# Nanobody recognition of a Roseobacteraceae TPR repeat-containing protein

Target, a TPR repeat-containing protein from Roseobacteraceae: MIFAKANEPQEHIANALNENAVHLKAMGQYAEAEKLFRQALDINRATIGEAHPNYAIGLNNLAMVVKAQVRLDEAETLLRQALDITRATIGDGHPDYAIRLNNLAGVVKAQGRLDEAEPLFRQALDIDRATIGEAHPDYAIRLNNLAGVIQAQGRLAEAETLFRQALDIDRATIGDGHPDYATHLHNLAVLLVKLDRPEEARPMFVQALAIFQAILPADHPNIAGVENHIANLPPAAN

Starting nanobody (VHH), numbered sequentially rather than by an antibody scheme: QVQLVESGGGLVQAGGSLRLSCAASGSSKDIDNMGWYRQAPGKQRELVAAIDLFGDTFYADSVKGRFTLSRDNAKNTVYLQMNSLKPEDTAVYYCNVGSGGFYWGQGTQVTVSS

Predicted starting complex, target first:
């Protein structure tokens, strides 16, 4: 394998492409973000090679926009490659490895493979507990994602406990005006509707929408997602 | 071009009431979804109350039972009725509304003296 030392001008181009792609992804422009992530990944392959932890980050970022476009088999392939590179370079006890596991588990869950997804989410959670601790906002992300697979398995009471734990951490760290808080709140509200508790869910949907409205463009998929759940609620009790 | 005009702020003694309004101009569309935010000196801006297109509401715990949102679609205006005001309610209050896009008001000062 030829390992090329990075050229500074090409590294600036790849970094700029990645920064622009991250912005496009945050704005819900997934197809355009994918084009930029692939260009950055091509530059990284030619400069730092495929046996580098930064190449695994590139694969991970590409996989997440591919997943958002519902190309789940391709996203899984990219994430398994990123996971292998991360393990081989910085080890399976590193917080970056937990990120790869969490994202792989999300794709496996989206494919309906719930029994395979749960252990991956739990492993990511265990790594984060041992490294960044339980009072870190990334730990809240892991709890929320584990709650999602637990809910999909029909274990609704356990899922509610996990969602509420994630929200408690969010309030203590990132605050209740942050988009991650709004996402986690929205997920709990959806569960509460499944539990036939729509009156408790209503203010949570309203709060999540208000937070997203304050920071996202009107055409962002998260806006439409929350609005759709609000529109499908049973009529409010008078 | 949608513009928001907040009004109804001012100085009031603790236990008093104020009614804030947020009126949209320059748009033929009703106010869709709306949130009232506040920012006290030296603190982060926080969501106080919100109302969606269907009339569902959210209230922060610190104001629940004391503040009430309402809307008048004929006037393209939303109101925040603030009762039993406390000194800790002192802040600049901002509305954030949906009306074919997302818009912020300029802010209105509410001061509650002890």
């Amino acid at each position: 394998m030829i390992f090329a030392k990075a050229n500074e001008p090409q590294e600036h181009i790849a970094n700029a492409l990645n920064e622009n792609a991250v912005h496009l992804k945050a704005m819900g422009q997934y197809a355009e973000a994918e084009k930029l992530f692939r260009q950055a990944l091509d530059i990284n392959r030619a400069t730092i090679g495929e046996a580098h932890p930064n190449y695994a980050i590139g694969l991970n970022n590409l996989a997440m926009v591919v997943k958002a476009q519902v190309r789940l088999d391709e996203a899984e392939t990219l994430l398994r490659q990123a996971l292998d590179i991360t393990r081989a370079t910085i080890g399976d006890g590193h917080p970056d490895y937990a990120i790869r596991l969490n994202n792989l588990a999300g794709v496996v869950k989206a494919q309906g493979r719930l029994d395979e997804a749960e252990p991956l989410f739990r492993q990511a959670l265990d790594i984060d507990r041992a490294t960044i601790g339980e009072a870190h906002p990334d730990y809240a992300i892991r709890l929320n994602n584990l709650a999602g697979v637990i809910q999909a398995q029909g274990r609704l009471a356990e899922a509610e406990t996990l969602f509420r734990q994630a929200l408690d951490i969010d309030r203590a760290t990132i605050g209740d005006g942050h988009p991650d808080y709004a996402t986690h709140l929205h997920n709990l509200a959806v569960l509460l509707v499944k539990l036939d508790r729509p009156e408790e869910a209503r203010p949570m949907f309203v709060q999540a929408l208000a937070i997203f409205q304050a920071i996202l463009p009107a055409d962002h998929p998260n806006i439409a997602g929350v609005e759709n759940h609000i529109a499908n609620l049973p009529p409010a009790a008078n | 071009q949608v513009q928001l005009v907040e009004s109804g702020g001012g100085l009031v003694q603790a236990g008093g009431s104020l009614r804030l309004s947020c009126a949209a101009s320059g748009s033929s569309k009703d106010i869709d979804n709306m949130g009232w935010y506040r920012q006290a000196p030296g603190k982060q801006r926080e969501l106080v109350a919100a109302i969606d297109l269907f009339g569902d509401t959210f209230y922060a715990d610190s104001v629940k039972g004391r503040f009430t949102l309402s809307r008048d679609n004929a006037k393209n205006t939303v109101y925040l009725q603030m009762n039993s005001l406390k000194p800790e309610d002192t802040a600049v209050y901002y509305c954030n509304v949906g009306s074919g896009g997302f818009y912020w008001g300029q802010g209105t000062q509410v001061t509650v003296s002890s």

All structures and binding outcomes here are computer predictions, not measurements.

## 1. F102S

The binder's F102, in CDR3, rests against target residues Q213, P217, A218 and I223. In the model, replacing it with serine seems to hurt binding badly. The candidate finds no reliable pose, probably because a small polar side chain cannot cover this largely nonpolar patch. The starting design remains the parent.

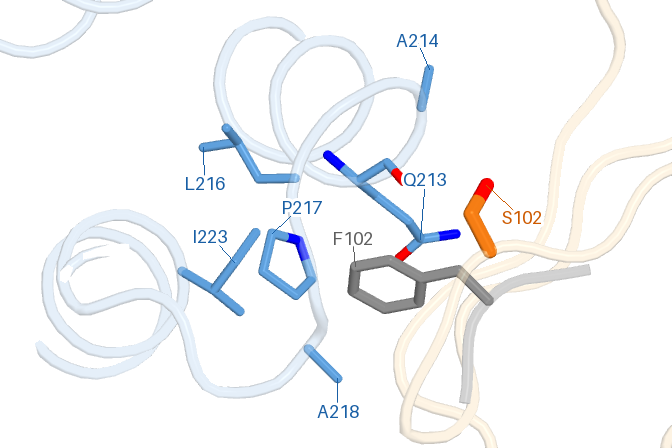
F102S laid onto the parent's pose near Q213, P217, A218 and I223, with the old side chain gray, the new one orange and target residues blue. Each close-up shows one of several predicted models, with close polar atoms joined by dashes; the text counts only contacts that most of the models share.

## 2. N33V

N33, in the binder's CDR1, touches the target's L209 and makes a backbone hydrogen bond with Q213. With valine here, predicted association is strongly disfavored relative to the parent, and the mutation is dropped. No dependable pose emerges, so contacts cannot explain the loss.

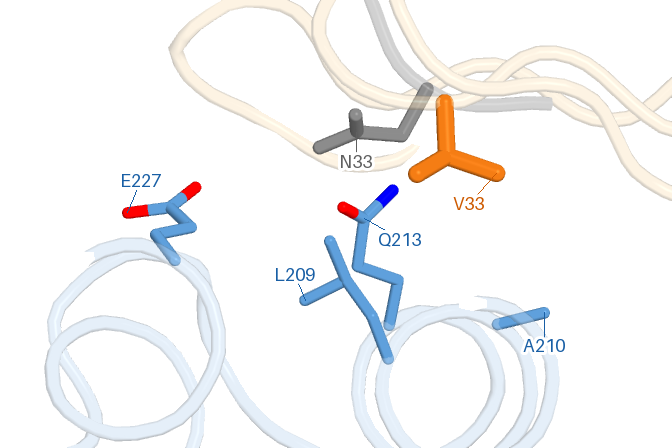
N33V with the target's L209, A210, Q213 and E227.

## 3. N96D

The binder's N96, in CDR3, hydrogen-bonds to the target's Q213, with both side-chain and backbone interactions. The N96D candidate probably binds far worse, by the prediction, and is set aside. Its placement is uncertain. Aspartate keeps asparagine's shape but trades a hydrogen-bond donor for a negative charge, which may be poorly satisfied beside Q213.

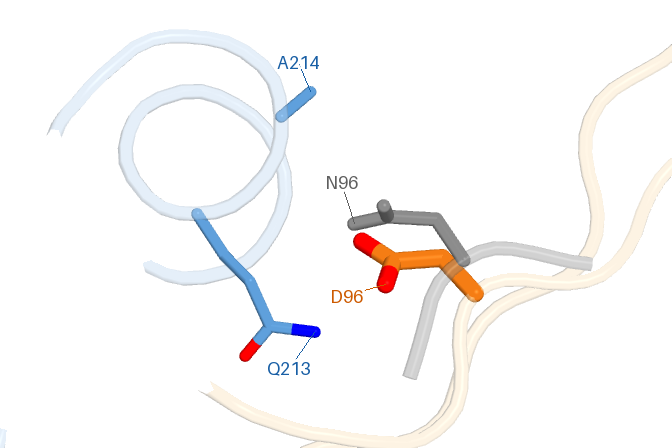
N96D laid onto the parent's pose beside the target's Q213 and A214.

## 4. V97W

The next CDR3 residue, V97, only grazes the target's Q213. The computed verdict on V97W is a severely impaired binder, so the parent stands. The model cannot place it with confidence. Tryptophan may be too large here, disturbing the base of the loop rather than adding contact.

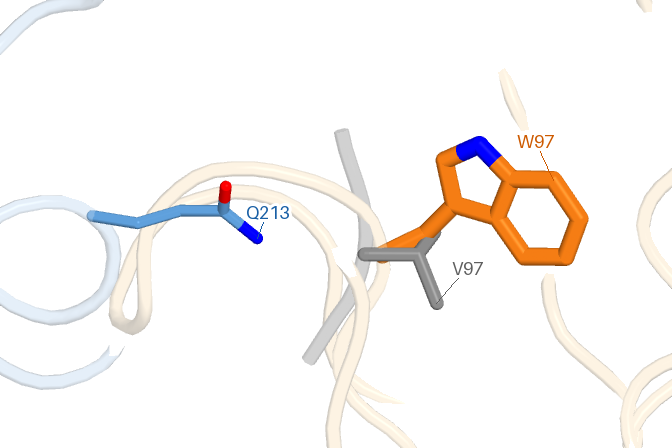
V97W laid onto the parent's pose near the target's Q213.

## 5. D52Y

D52, in the binder's CDR2, lies against V206 on a target helix. The D52Y candidate is predicted to bind much less strongly than the parent and is discarded. It has no settled pose. A plausible reading is that the space beside the helix fits a short side chain but not an aromatic ring.

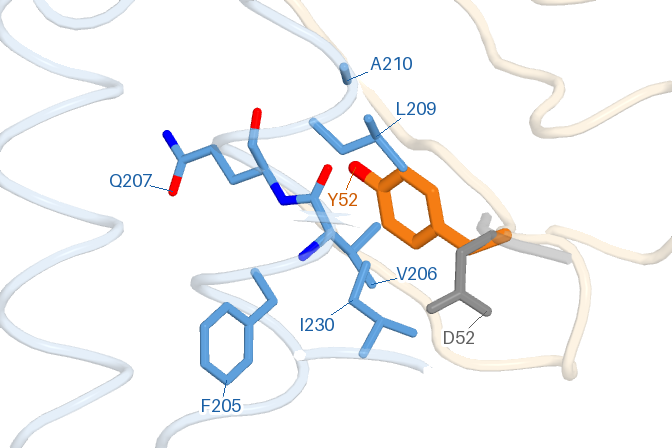
D52Y laid onto the parent's pose among the target's F205, V206, L209, A210 and I230.

## 6. F54R

The ring of F54, also in CDR2, covers the target's I230 and A231, where a helix ends. Substituting arginine greatly enhances predicted affinity, and this candidate becomes the parent.

R54 lies along the target's L233 and hydrogen-bonds to the backbone of I230, L233 and P234. The end of a helix and the loop beyond it typically expose carbonyl oxygens, which arginine can bond to and phenylalanine cannot. This capping probably outweighs any repulsion from the target's nearby R202.

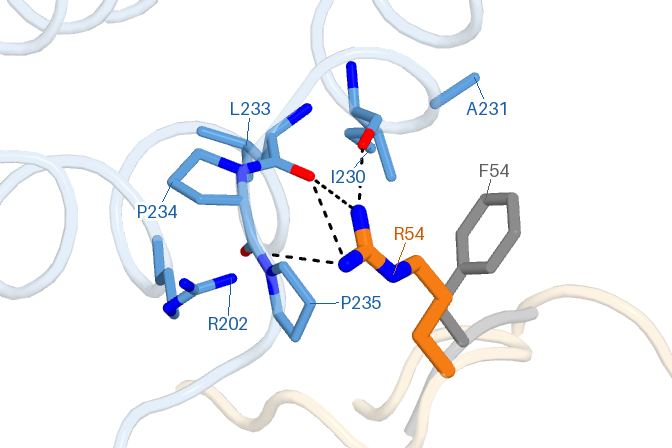
F54R with the target's R202, I230, A231, L233 and P234.

## 7. R54L

Leucine now replaces the binder's R54, which bonds to the backbone of the target's I230, L233 and P234. The mutation seems to hurt predicted binding greatly, so arginine stays.

L54 touches only I230, and the binder's framework residue L47 loses contact with the target's Q207. Both hydrophobic residues fare far worse than arginine at position 54, suggesting that hydrogen bonding matters more here than nonpolar coverage.

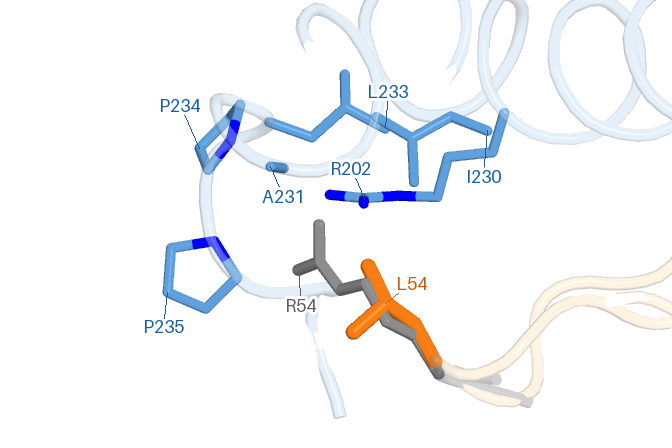
R54L with the target's R202, I230, L233 and P234.

## 8. I51M

I51, in the binder's CDR2, makes only glancing contact with the target's V206. For the candidate carrying I51M, computed association is heavily disfavored, and the parent is retained.

M51 is just as marginal a contact, but the interface changes elsewhere. The binder's N33 and N96 each lose a hydrogen bond with the target's Q213, while F102 leaves Q213 and meets I215. Position 51 may therefore act indirectly, supporting the shape of the binding surface.

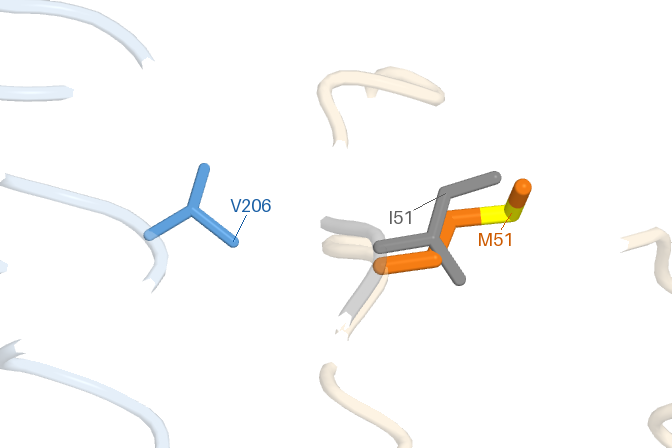
I51M near the target's V206.

## 9. D56Y

The binder's D56, in CDR2, sits against the target's R202 and forms a salt bridge with it. The model indicates that D56Y probably binds much worse, and it is not kept. No convincing pose is found. Tyrosine cannot supply the countercharge, which may matter especially with the binder's R54 also close to R202.

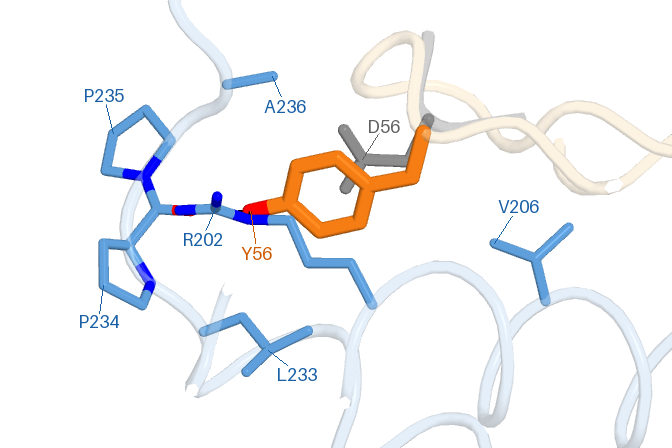
D56Y with the target's R202, V206, L233, P234 and P235.

## 10. N33V

Valine is now placed at position 33 in the parent carrying R54, where N33 still touches the target's L209 and bonds to Q213. The predicted verdict is a greatly impaired binder, and the parent is unchanged.

V33 contacts L209, A210 and Q213 and preserves the backbone hydrogen bond. In CDR3, G98 gains a backbone bond with Q213, but F102 pulls away from the target's A218 and I223. The local fit looks reasonable, so the cost may lie in that lost CDR3 packing.

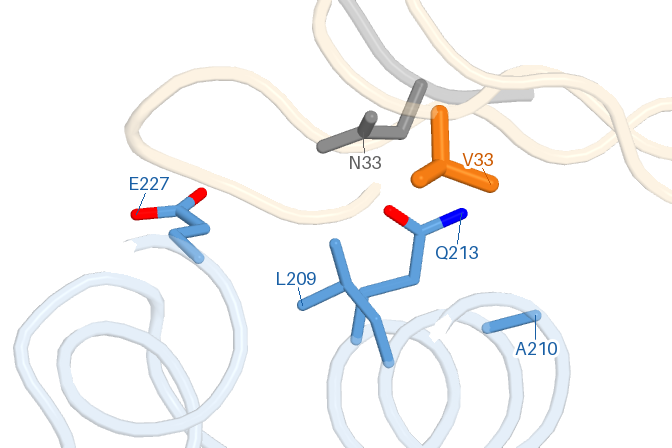
N33V with the target's L209, A210, Q213 and E227.

## 11. D32R

D32, in the binder's CDR1, has no steady target contact in the parent, though in the starting design it lay near the like-charged E227 of the target. The D32R candidate is expected to bind more strongly than the parent and takes its place.

R32 forms a salt bridge with E227. Reversing the charge and lengthening the side chain probably turn an idle or repulsive position into an attractive one.

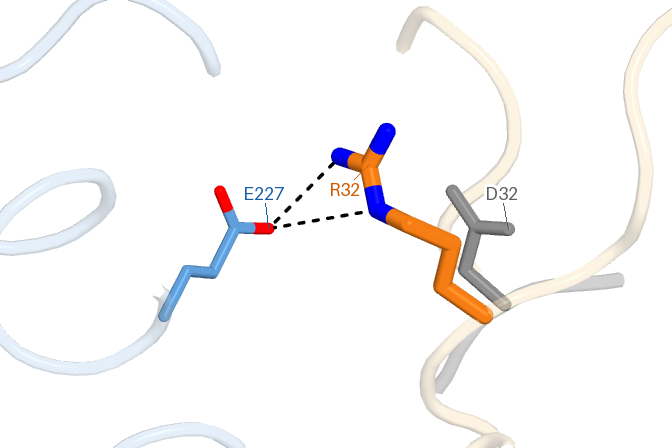
D32R with the target's E227.

## 12. N33V

The parent now carries both R32 and R54, and its N33 retains the contacts with the target's L209 and Q213. Here the valine substitution enhances predicted affinity, and it is carried forward.

V33 again meets L209, A210 and Q213 with the backbone bond intact. The binder's F102 again withdraws, now from Q213 as well as A218 and I223. This time, however, its S99 hydrogen-bonds to the target backbone at Q213 and L216, and R32 nestles against E227.

This parent differs from that of candidate 10 only by D32R, so valine's benefit appears to depend on its neighbor. R32 may steady an arrangement in which new contacts repay the loss of F102's.

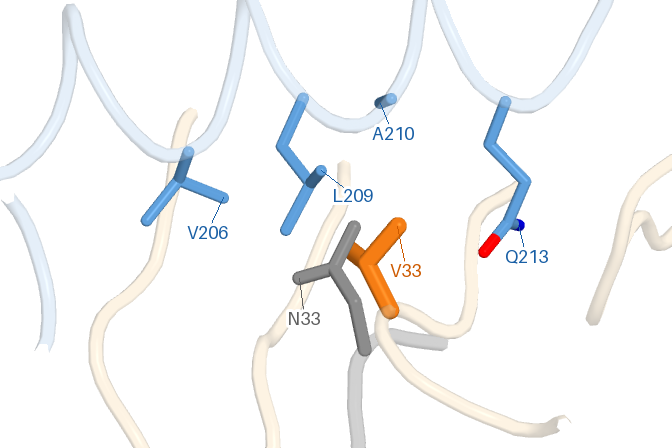
N33V with the target's V206, L209, A210 and Q213.

## 13. I51W

Tryptophan replaces the binder's I51, which only brushes the target's V206. In the model this seems to hurt binding severely, and isoleucine is kept. The candidate cannot be placed reliably. Position 51 usually points into the nanobody's core, so tryptophan, like methionine, may distort the support for CDR2.

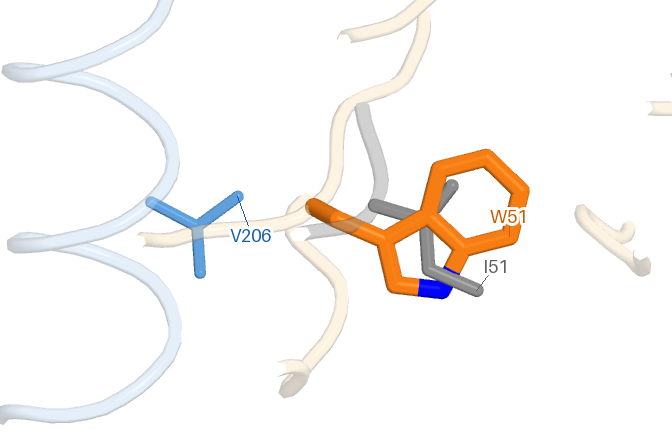
I51W laid onto the parent's pose near the target's V206.

## 14. V33Y

The binder's V33 fits against the target's L209, A210 and Q213. With tyrosine there, predicted association is strongly disfavored relative to the parent, which stands. No trustworthy pose results. A site that accommodates asparagine or valine, depending on context, probably lacks room for a large ring.

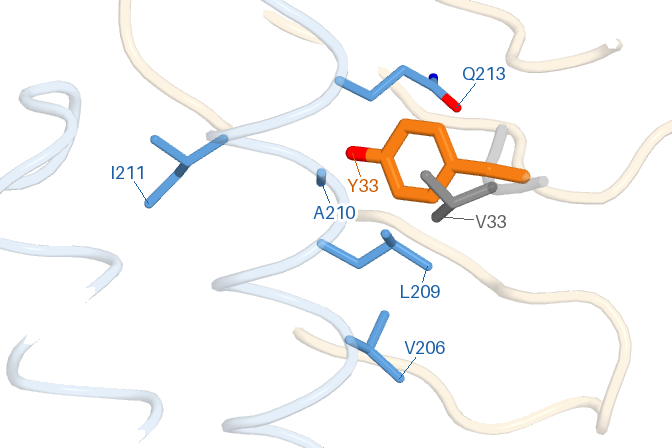
V33Y laid onto the parent's pose among the target's V206, L209, A210, I211 and Q213.

## The best design and what the target wants

The best design is candidate 12, D32R/N33V/F54R. It has a confidently modelled interface and is predicted to bind far better than the starting nanobody.

Final sequence: QVQLVESGGGLVQAGGSLRLSCAASGSSKDIRVMGWYRQAPGKQRELVAAIDLRGDTFYADSVKGRFTLSRDNAKNTVYLQMNSLKPEDTAVYYCNVGSGGFYWGQGTQVTVSS

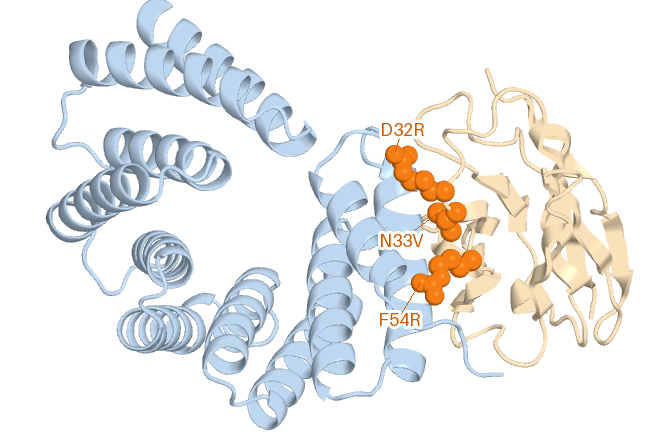
The final complex, with the target pale blue, the binder pale orange and the side chains that differ from the start as orange spheres.

The predictions favor well-placed charges around a closely fitting center. On the binder, they favor arginine at 54 for the target backbone at I230, L233 and P234, aspartate at 56 for R202, and arginine at 32 for E227. In the final model R32 also reaches the target's I223 and the backbone of A218.

Along the target helix from V206 to A214, they favor compact binder residues: D52 against V206, neutral N96 bonding to Q213, and valine at 33, but only once R32 is present. The binder's Y37, L47, F58 and W104 also line this helix, though none was varied. The target's P217 and A218 appear to need a partner, supplied first by F102 and finally by S99.

The predictions argue against large aromatics at binder positions 33, 51, 52, 56 and 97, methionine at 51, hydrophobic residues at 54, aspartate at 96, and shrinking F102 while it carries contacts. Light contact with the target, as at 51 and 97, does not mean that a position is free to change.